Target, a lipocalin-like domain-containing protein from Pseudomonas: MRTPSKLILGLAFSLFGLSAQAACDLDLDGKWKVVQTSIGADGPRKVEDMPHEYGFKDGNIHVLMGFIDVTKTYSCNGKSFTINKLEPATMDVVSSAPGKMTWVEQGGKLYLYLERI

Starting design, a 78-residue minibinder: MTKEEKIEMFEKMIRFLYEARGYKVTIEKLPNGKARARAVKGDTTYIIDYDASTNELTYEKKINGKTPYKDPDGKDLI

The two are predicted to dock like this:
């Protein structure tokens, strides 16, 4: 009976660890409500008047937007996160303070202003 | 919610999803609580159909006028 090398097992654990956590600078966990939006950073702010919430837990993002209610996985790299779906959406977190964030979608001009709930 | 309120929410959702990404969005309100949205940018068109009576979405994506992808339940819209 051959004993598997401890080094091989260690490398497998290291690969899982590296792929899971290496570069996230965000504290996303919890529930967030979109309270305002704007087009451009200096554009007029509109009060959000539909259900619009994001919940982050255990590598999952729960999206409530109007009557859309779905859960996807997400990934985080630096100060950006990406919703993993057929057409991925990446959000840059451009401001973060206790209970408040501002997101902008990459490639676009849509700003989301969020409060923790 | 009334069917009219659901159609208004549908329009808000579609404009949120597409206008900031540079799509030109048109919404056609149809009889019997139905609506069709069309989002166009370059050679890409999304057509999204909504039925407020069933609260169901379907969408398709066309590139160069062809339909390479359909999502009849709208589950990948987000």
């Amino acid at each position: 009976m051959r004993t598997p090398s401890k080094l091989i097992l260690g490398l497998a654990f290291s690969l899982f660890g590296l792929s899971a956590q290496a570069a996230c600078d965000l504290d996303l966990d919890g529930k967030w409500k979109v309270v305002q939006t704007s087009i451009g950073a200096d554009g007029p702010r509109k009060v959000e008047d539909m259900p619009h919430e994001y919940g982050f837990k255990d590598g999952n993002i729960h999206v409530l937007m109007g009557f859309i209610d779905v859960t996807k996985t997400y990934s985080c790299n630096g100060k950006s996160f990406t919703i993993n779906k057929l057409e991925p959406a990446t959000m840059d977190v451009v401001s973060s303070a206790p209970g408040k964030m501002t997101w902008v979608e990459q490639g676009g001009k849509l700003y989301l202003y969020l409060e923790r709930i | 919610m009334t069917k009219e309120e659901k159609i208004e929410m549908f329009e808000k959702m579609i404009r949120f999803l597409y206008e900031a990404r540079g799509y030109k969005v048109t919404i056609e309100k149809l009889p019997n609580g139905k609506a069709r949205a069309r989002a166009v940018k370059g050679d890409t068109t999304y057509i999204i159909d909504y039925d407020a009576s069933t609260n169901e979405l379907t969408y398709e994506k066309k590139i160069n006028g062809k339909t390479p992808y359909k999502d009849p339940d709208g589950k990948d819209l987000i």

The site centred on a hydrophobic stretch of the target, Met65, Gly66, Phe67 and Ile68, together with Met50, Val63, Leu110 and Leu112. Its charged residues included Asp49, Lys72, Lys85, Glu87 and Glu105. The binder's first helix covered much of the hydrophobic surface, its strands reached target Phe67 and Glu87, and its C-terminal loop ran past target Lys72, Lys85 and Leu86. All structures and shifts in binding described here came from computation, not measurement.

## Round 1: position 71

Asp71→Glu ranked higher than the starting design and was kept. Neither side chain held a steady contact with the target. Nearby, binder Tyr69 gained contact with target Glu87, and binder Lys75 with target Val70, so the longer acid may have helped indirectly.

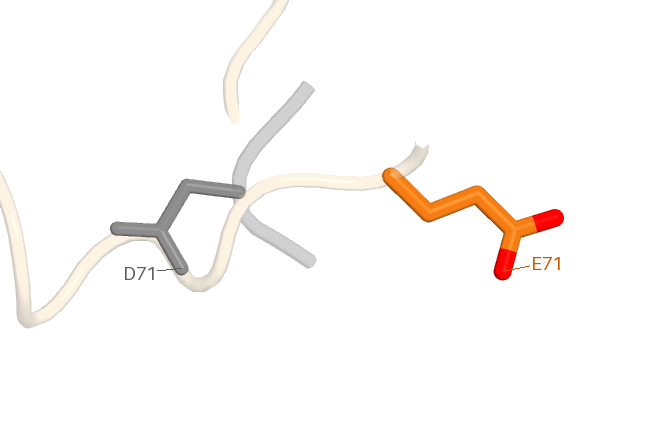
Asp71→Glu, with the old binder overlaid on the new pose, the old side chain gray and the new one orange; target residues, blue in close-ups, were too distant to draw. These views use one predicted model apiece and draw its polar contacts as dashes; the description keeps to bonds found in a majority of the models.

## Round 2: positions 20 and 50

With Ala20→Glu/Tyr50→Asp, predicted affinity fell, and the pair was dropped. Glu20 traded alanine's contact with target Leu110 for one with Ile39 and a salt bridge to Lys46. Asp50 lost the tyrosine's contact with target Phe67, and binder Phe10 also left that ring. Disturbed aromatic packing may have outweighed the new ion pair.

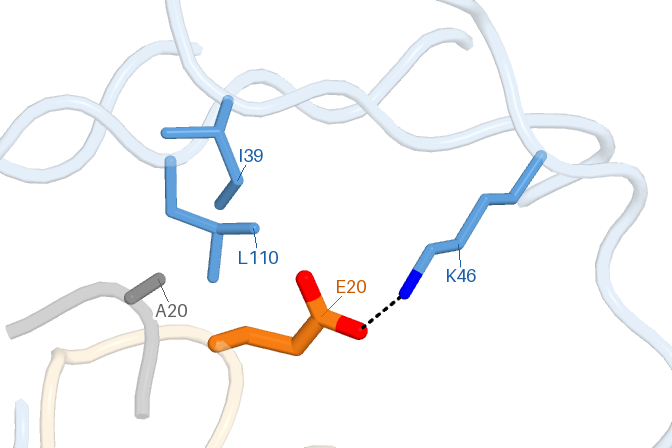
Ala20→Glu with target Ile39, Lys46 and Leu110.

## Round 3: positions 76 and 77

Asp76→Ser/Leu77→Glu was predicted to be damaging and was discarded. Asp76 had formed a salt bridge with target Lys72, a backbone hydrogen bond with Lys85 and a contact with Leu86, whereas Leu77 had only grazed Lys85. Neither replacement engaged the target steadily, and losing the aspartate seemed the likelier cost.

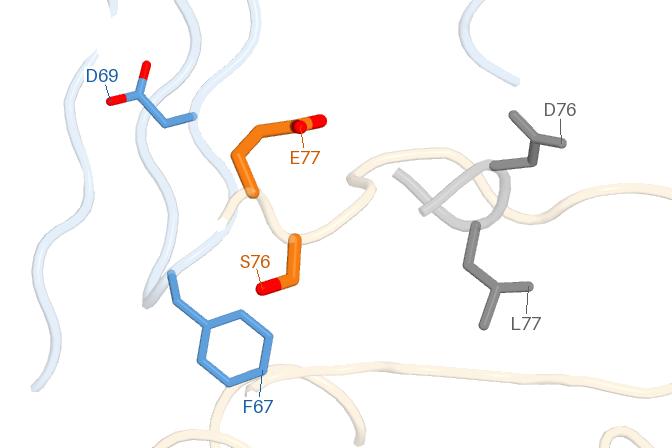
Asp76→Ser/Leu77→Glu with target Phe67 and Asp69, the old binder overlaid on the new pose.

## Round 4: positions 59 and 78

Tyr59→Arg/Ile78→Val raised predicted affinity, and both changes were carried forward. Tyr59 had merely brushed target Leu86 and Glu87, but arginine formed a salt bridge with Glu87. The smaller Val78 retained isoleucine's contacts with target Val63, Met65 and Ile68. Binder Asp76 exchanged its bridge to target Lys72 for hydrogen bonds to the backbone of Leu86 and Glu87. The new charge pairing was a plausible contributor, though neither change was tested alone.

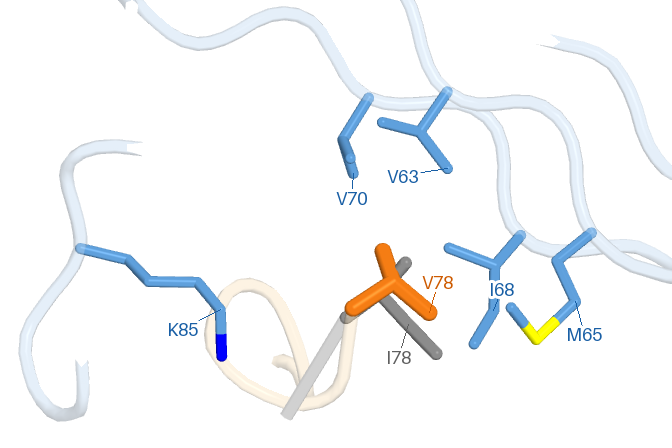
Ile78→Val with target Val63, Met65, Ile68, Val70 and Lys85.

## Round 5: positions 17 and 21

Leu17→Phe/Arg21→Phe ranked far lower than the best design so far and was set aside. Leu17 had rested against target Met65, and Arg21 had paired with target Glu105. The variant could not be placed reliably, so its contacts were unknown. Added bulk and lost charge were both possible causes.

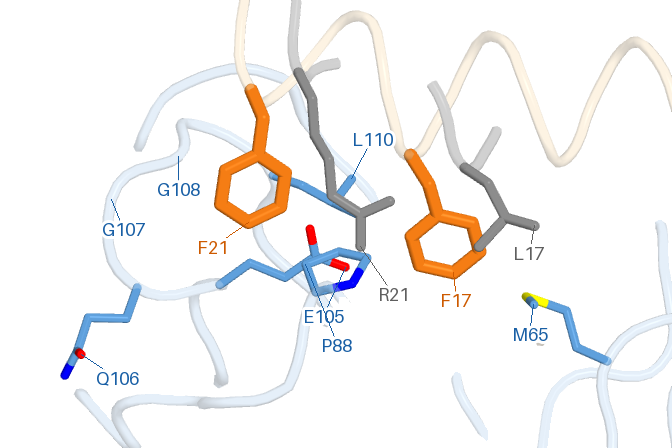
Leu17→Phe/Arg21→Phe with target residues including Met65, Glu105 and Leu110.

## Round 6: positions 13 and 75

Met13→Tyr/Lys75→Asp was predicted to destabilize the complex severely and was rejected. Met13 had lain along target Gly66, Phe67 and Ile68. Tyrosine left the latter two for Met50 and Met65 and hydrogen-bonded to the backbone of Pro51 and Gly66. Asp75 gained a salt bridge to target Lys72 but lost lysine's contact with Val70. The added polar bonds apparently could not repay the lost packing.

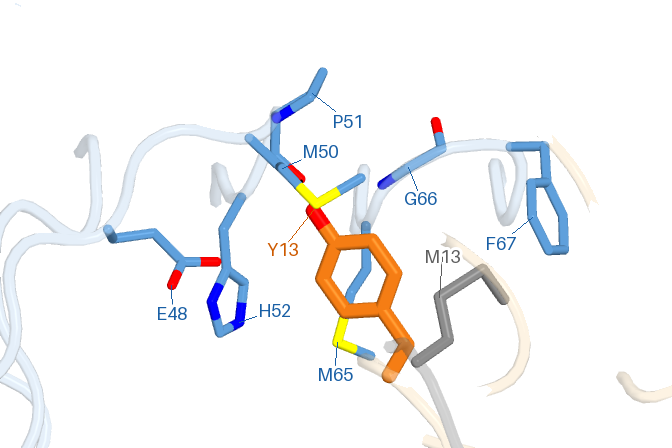
Met13→Tyr with target residues including Met50, Pro51, Met65, Gly66 and Phe67.

## Round 7: positions 9 and 10

After Met9→Asn/Phe10→Ile, predicted affinity was much lower, and neither change was kept. Met9 had spanned target Met50, Gly66 and Phe67, while the short, polar asparagine scarcely reached Phe67. Ile10 still touched that ring, but binder Met13 shifted off it. Poorer coverage of this hydrophobic loop probably contributed.

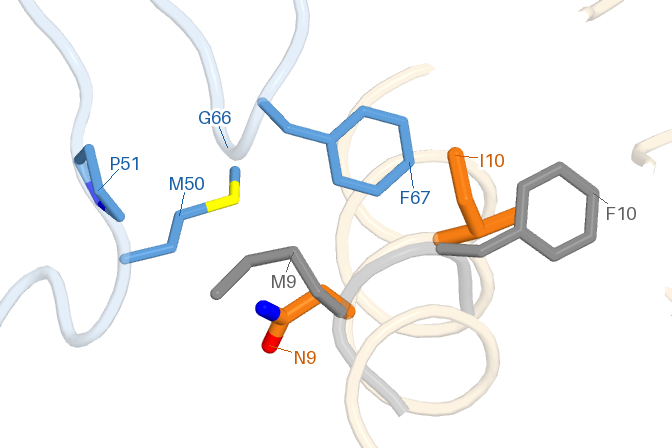
Met9→Asn/Phe10→Ile with target Met50, Pro51, Gly66 and Phe67.

## Round 8: positions 46 and 61

Tyr46→Ser/Lys61→Arg ranked lower, leaving the best design so far unchanged. Tyr46 had leaned against target Glu87 and hydrogen-bonded to it, whereas serine made no lasting contact. Arg61 preserved lysine's salt bridge to the same glutamate, which pointed toward the missing tyrosine without isolating it.

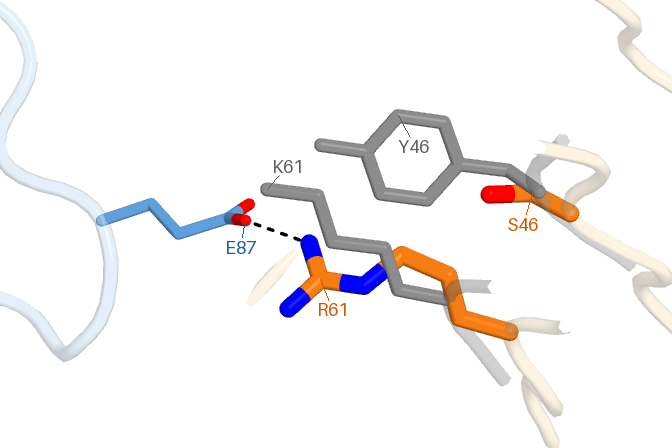
Tyr46→Ser/Lys61→Arg with target Glu87.

## Round 9: position 69

Tyr69→Phe was predicted to be tolerated, ranking about the same, and tyrosine stayed. The ring still lay against target Leu86 and Glu87, although the hydrogen bond to Glu87 was gone. The hydroxyl therefore seemed to add little.

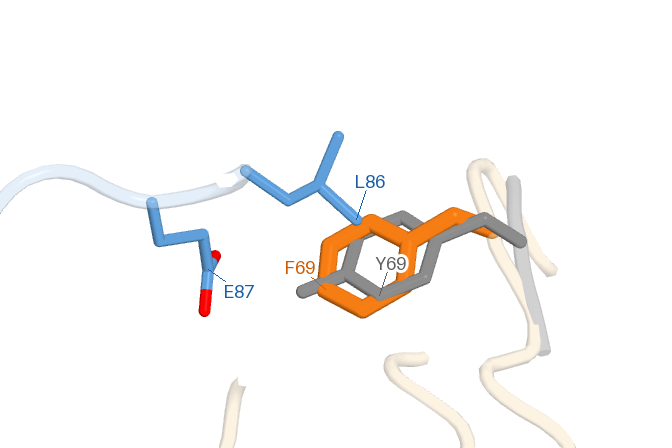
Tyr69→Phe with target Leu86 and Glu87.

## Round 10: positions 33 and 51

Gly33→Asn/Asp51→Asn was predicted to be advantageous and was adopted. Neither position engaged the target steadily before or after, and binder Leu57 lost its contact with target Ile68. The contacts did not explain the gain.

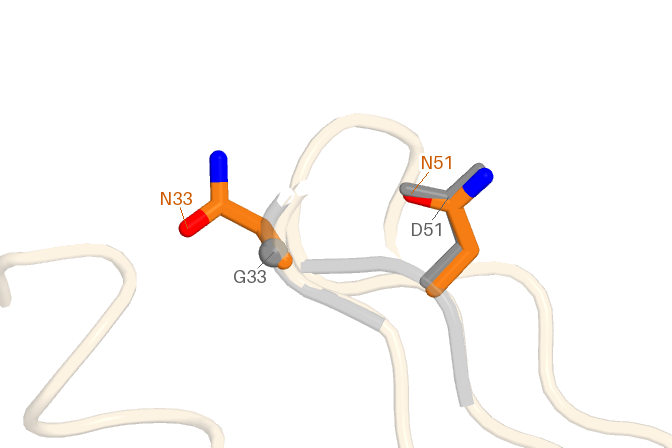
Gly33→Asn/Asp51→Asn, with no target residue near enough to draw.

## Round 11: positions 17 and 21

Leu17→Trp/Arg21→Lys lowered predicted affinity and was not retained. Trp17 kept the contact with target Met65 and added Met91 and Leu110, while Lys21 still paired with target Glu105. However, binder Lys75 and Asp76 lost hydrogen bonds to target Lys72 and Glu87, respectively, even as Asp76 regained its salt bridge to Lys72. Accommodating the large indole may have disturbed the fit elsewhere.

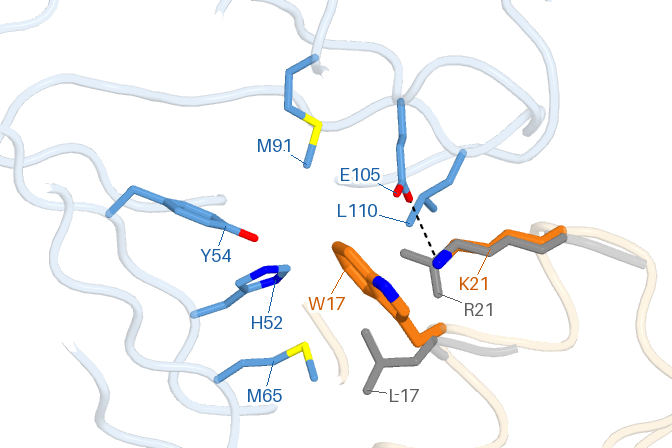
Leu17→Trp/Arg21→Lys with target residues including Met65, Met91, Glu105 and Leu110.

## Round 12: positions 50 and 61

For Tyr50→Ala/Lys61→Arg, predicted affinity fell steeply, and the pair was dropped. Arg61 again maintained the bridge to target Glu87. Ala50 lost target Phe67, as did binder Met9 and Phe10, although binder Lys6 moved against it. As in round 2, Tyr50 appeared to support a cluster around that ring.

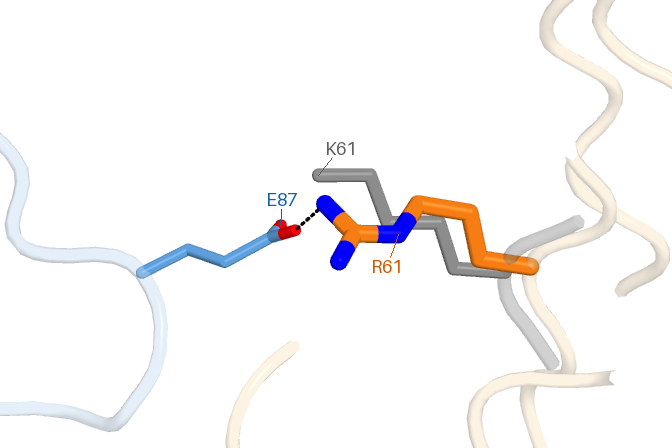
Lys61→Arg with target Glu87.

## Round 13: positions 46 and 77

Tyr46→Leu/Leu77→Phe was predicted to be highly damaging and was discarded. Leu46, lacking a hydrogen-bonding side chain, lost target Glu87, and binder Tyr69 also parted from it. Phe77 gave up leucine's contact with target Ile68 and only skimmed Lys85. Either change could have been costly.

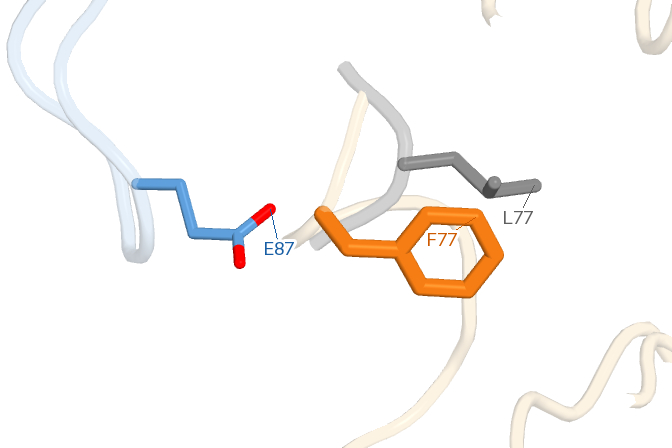
Leu77→Phe with target Glu87, the old binder overlaid on the new pose.

## Round 14: positions 9 and 57

Met9→Asp/Leu57→Ile ranked far lower and went no further. Asp9 lost all of methionine's contacts with target Met50, Pro51, Gly66 and Phe67. Ile57 hardly reached Phe67, which leucine had rested against. Together with round 7, this suggested that short polar side chains suited position 9 poorly.

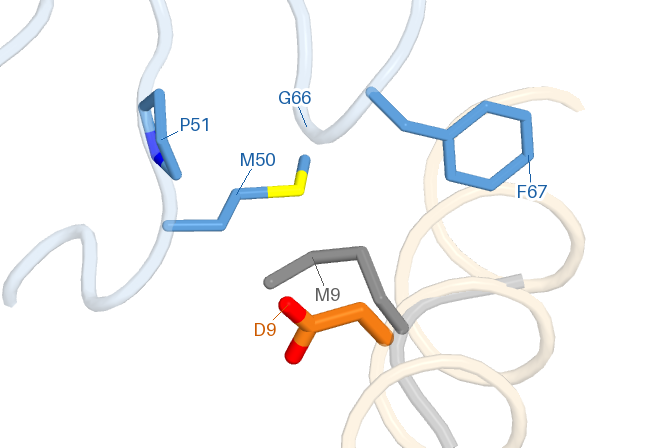
Met9→Asp with target Met50, Pro51, Gly66 and Phe67.

## Round 15: positions 59 and 76

Arg59→Lys/Asp76→Ala was predicted to destabilize the complex strongly and was rejected. Despite its charge, Lys59 did not sustain the bridge to target Glu87, perhaps for lack of arginine's reach. Ala76 lost the aspartate's hydrogen bonds with target Lys85, Leu86 and Glu87 and just brushed Phe67. Binder Tyr46 also left Glu87, suggesting that this whole polar patch had loosened.

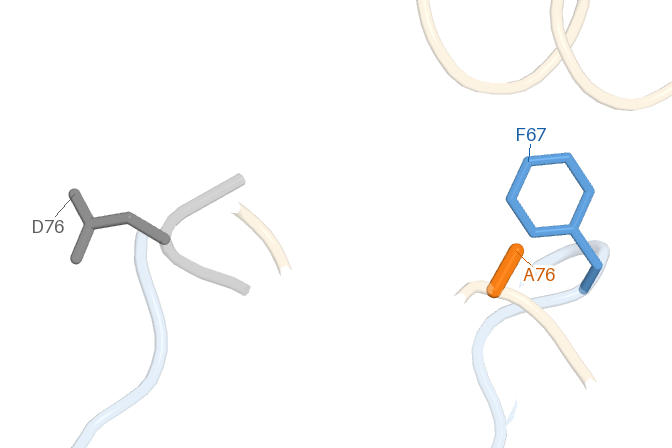
Asp76→Ala with target Phe67, the old binder overlaid on the new pose.

## Round 16: positions 26 and 74

With Thr26→Asn/Gly74→Ala, predicted affinity rose, and both changes were kept. Neither position held a steady target contact, but binder Asp76 recovered its bridge to target Lys72 and no longer sat near the like-charged Glu87. Binder Lys12 and Leu77 gained hydrogen bonds with target Asp49 and Lys85, respectively, while binder Leu57 left target Phe67 and binder Lys75 lost its bond to Lys72. Alanine may have restrained the loop, though its effect was not isolated.

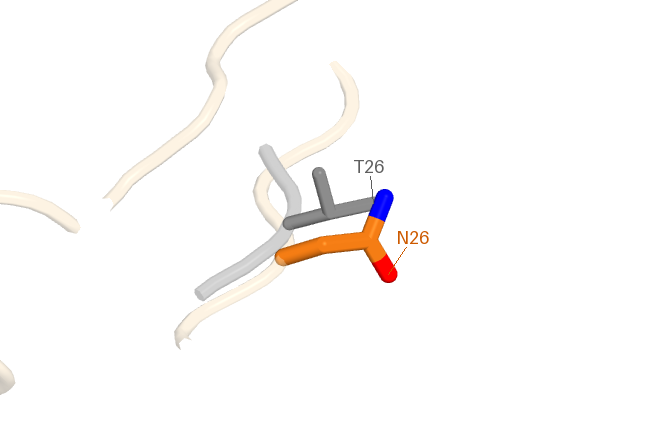
Thr26→Asn, with no target residue near enough to draw.

## The final design

The best design overall came from round 16 and ranked far higher than the start, with a confidently predicted interface. It carried Thr26→Asn/Gly33→Asn/Asp51→Asn/Tyr59→Arg/Asp71→Glu/Gly74→Ala/Ile78→Val.

Final sequence: MTKEEKIEMFEKMIRFLYEARGYKVNIEKLPNNKARARAVKGDTTYIIDYNASTNELTREKKINGKTPYKEPDAKDLV

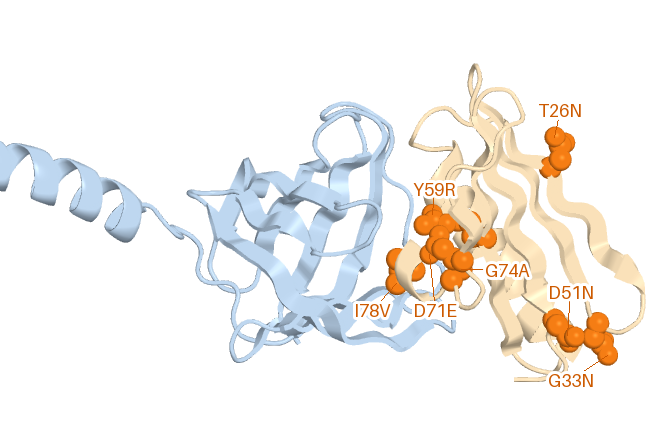
The final complex, target pale blue and binder pale orange, with side chains that differ from the start as orange spheres.

## What the predictions favored

Around target Phe67, the predictions favored flexible hydrophobic methionines at binder positions 9 and 13, with aromatic Phe10 and Tyr50. Binder Phe16, never varied, covered the neighbouring patch including target Met65, Leu110 and Leu112. Moderately sized aliphatic residues suited binder positions 17, 77 and 78, against target Met65 or Ile68.

Around target Glu87, they favored binder Tyr46 as a hydrogen-bond donor, positive Arg59 and Lys61, and an aromatic ring at 69, with or without its hydroxyl. Binder Arg21 complemented target Glu105, and binder Asp76 engaged target Lys72 and the backbone of Leu86.

Most changes came in pairs, so individual preferences remained inferences, and several gains arose at positions without steady target contact. Within those limits, the predictions argued against short polar residues at binder position 9, aromatic bulk at 13, 17 or 77, and removing Tyr46, Tyr50, Arg59 or Asp76. They also disfavored gaining a salt bridge at the expense of packing around target Phe67.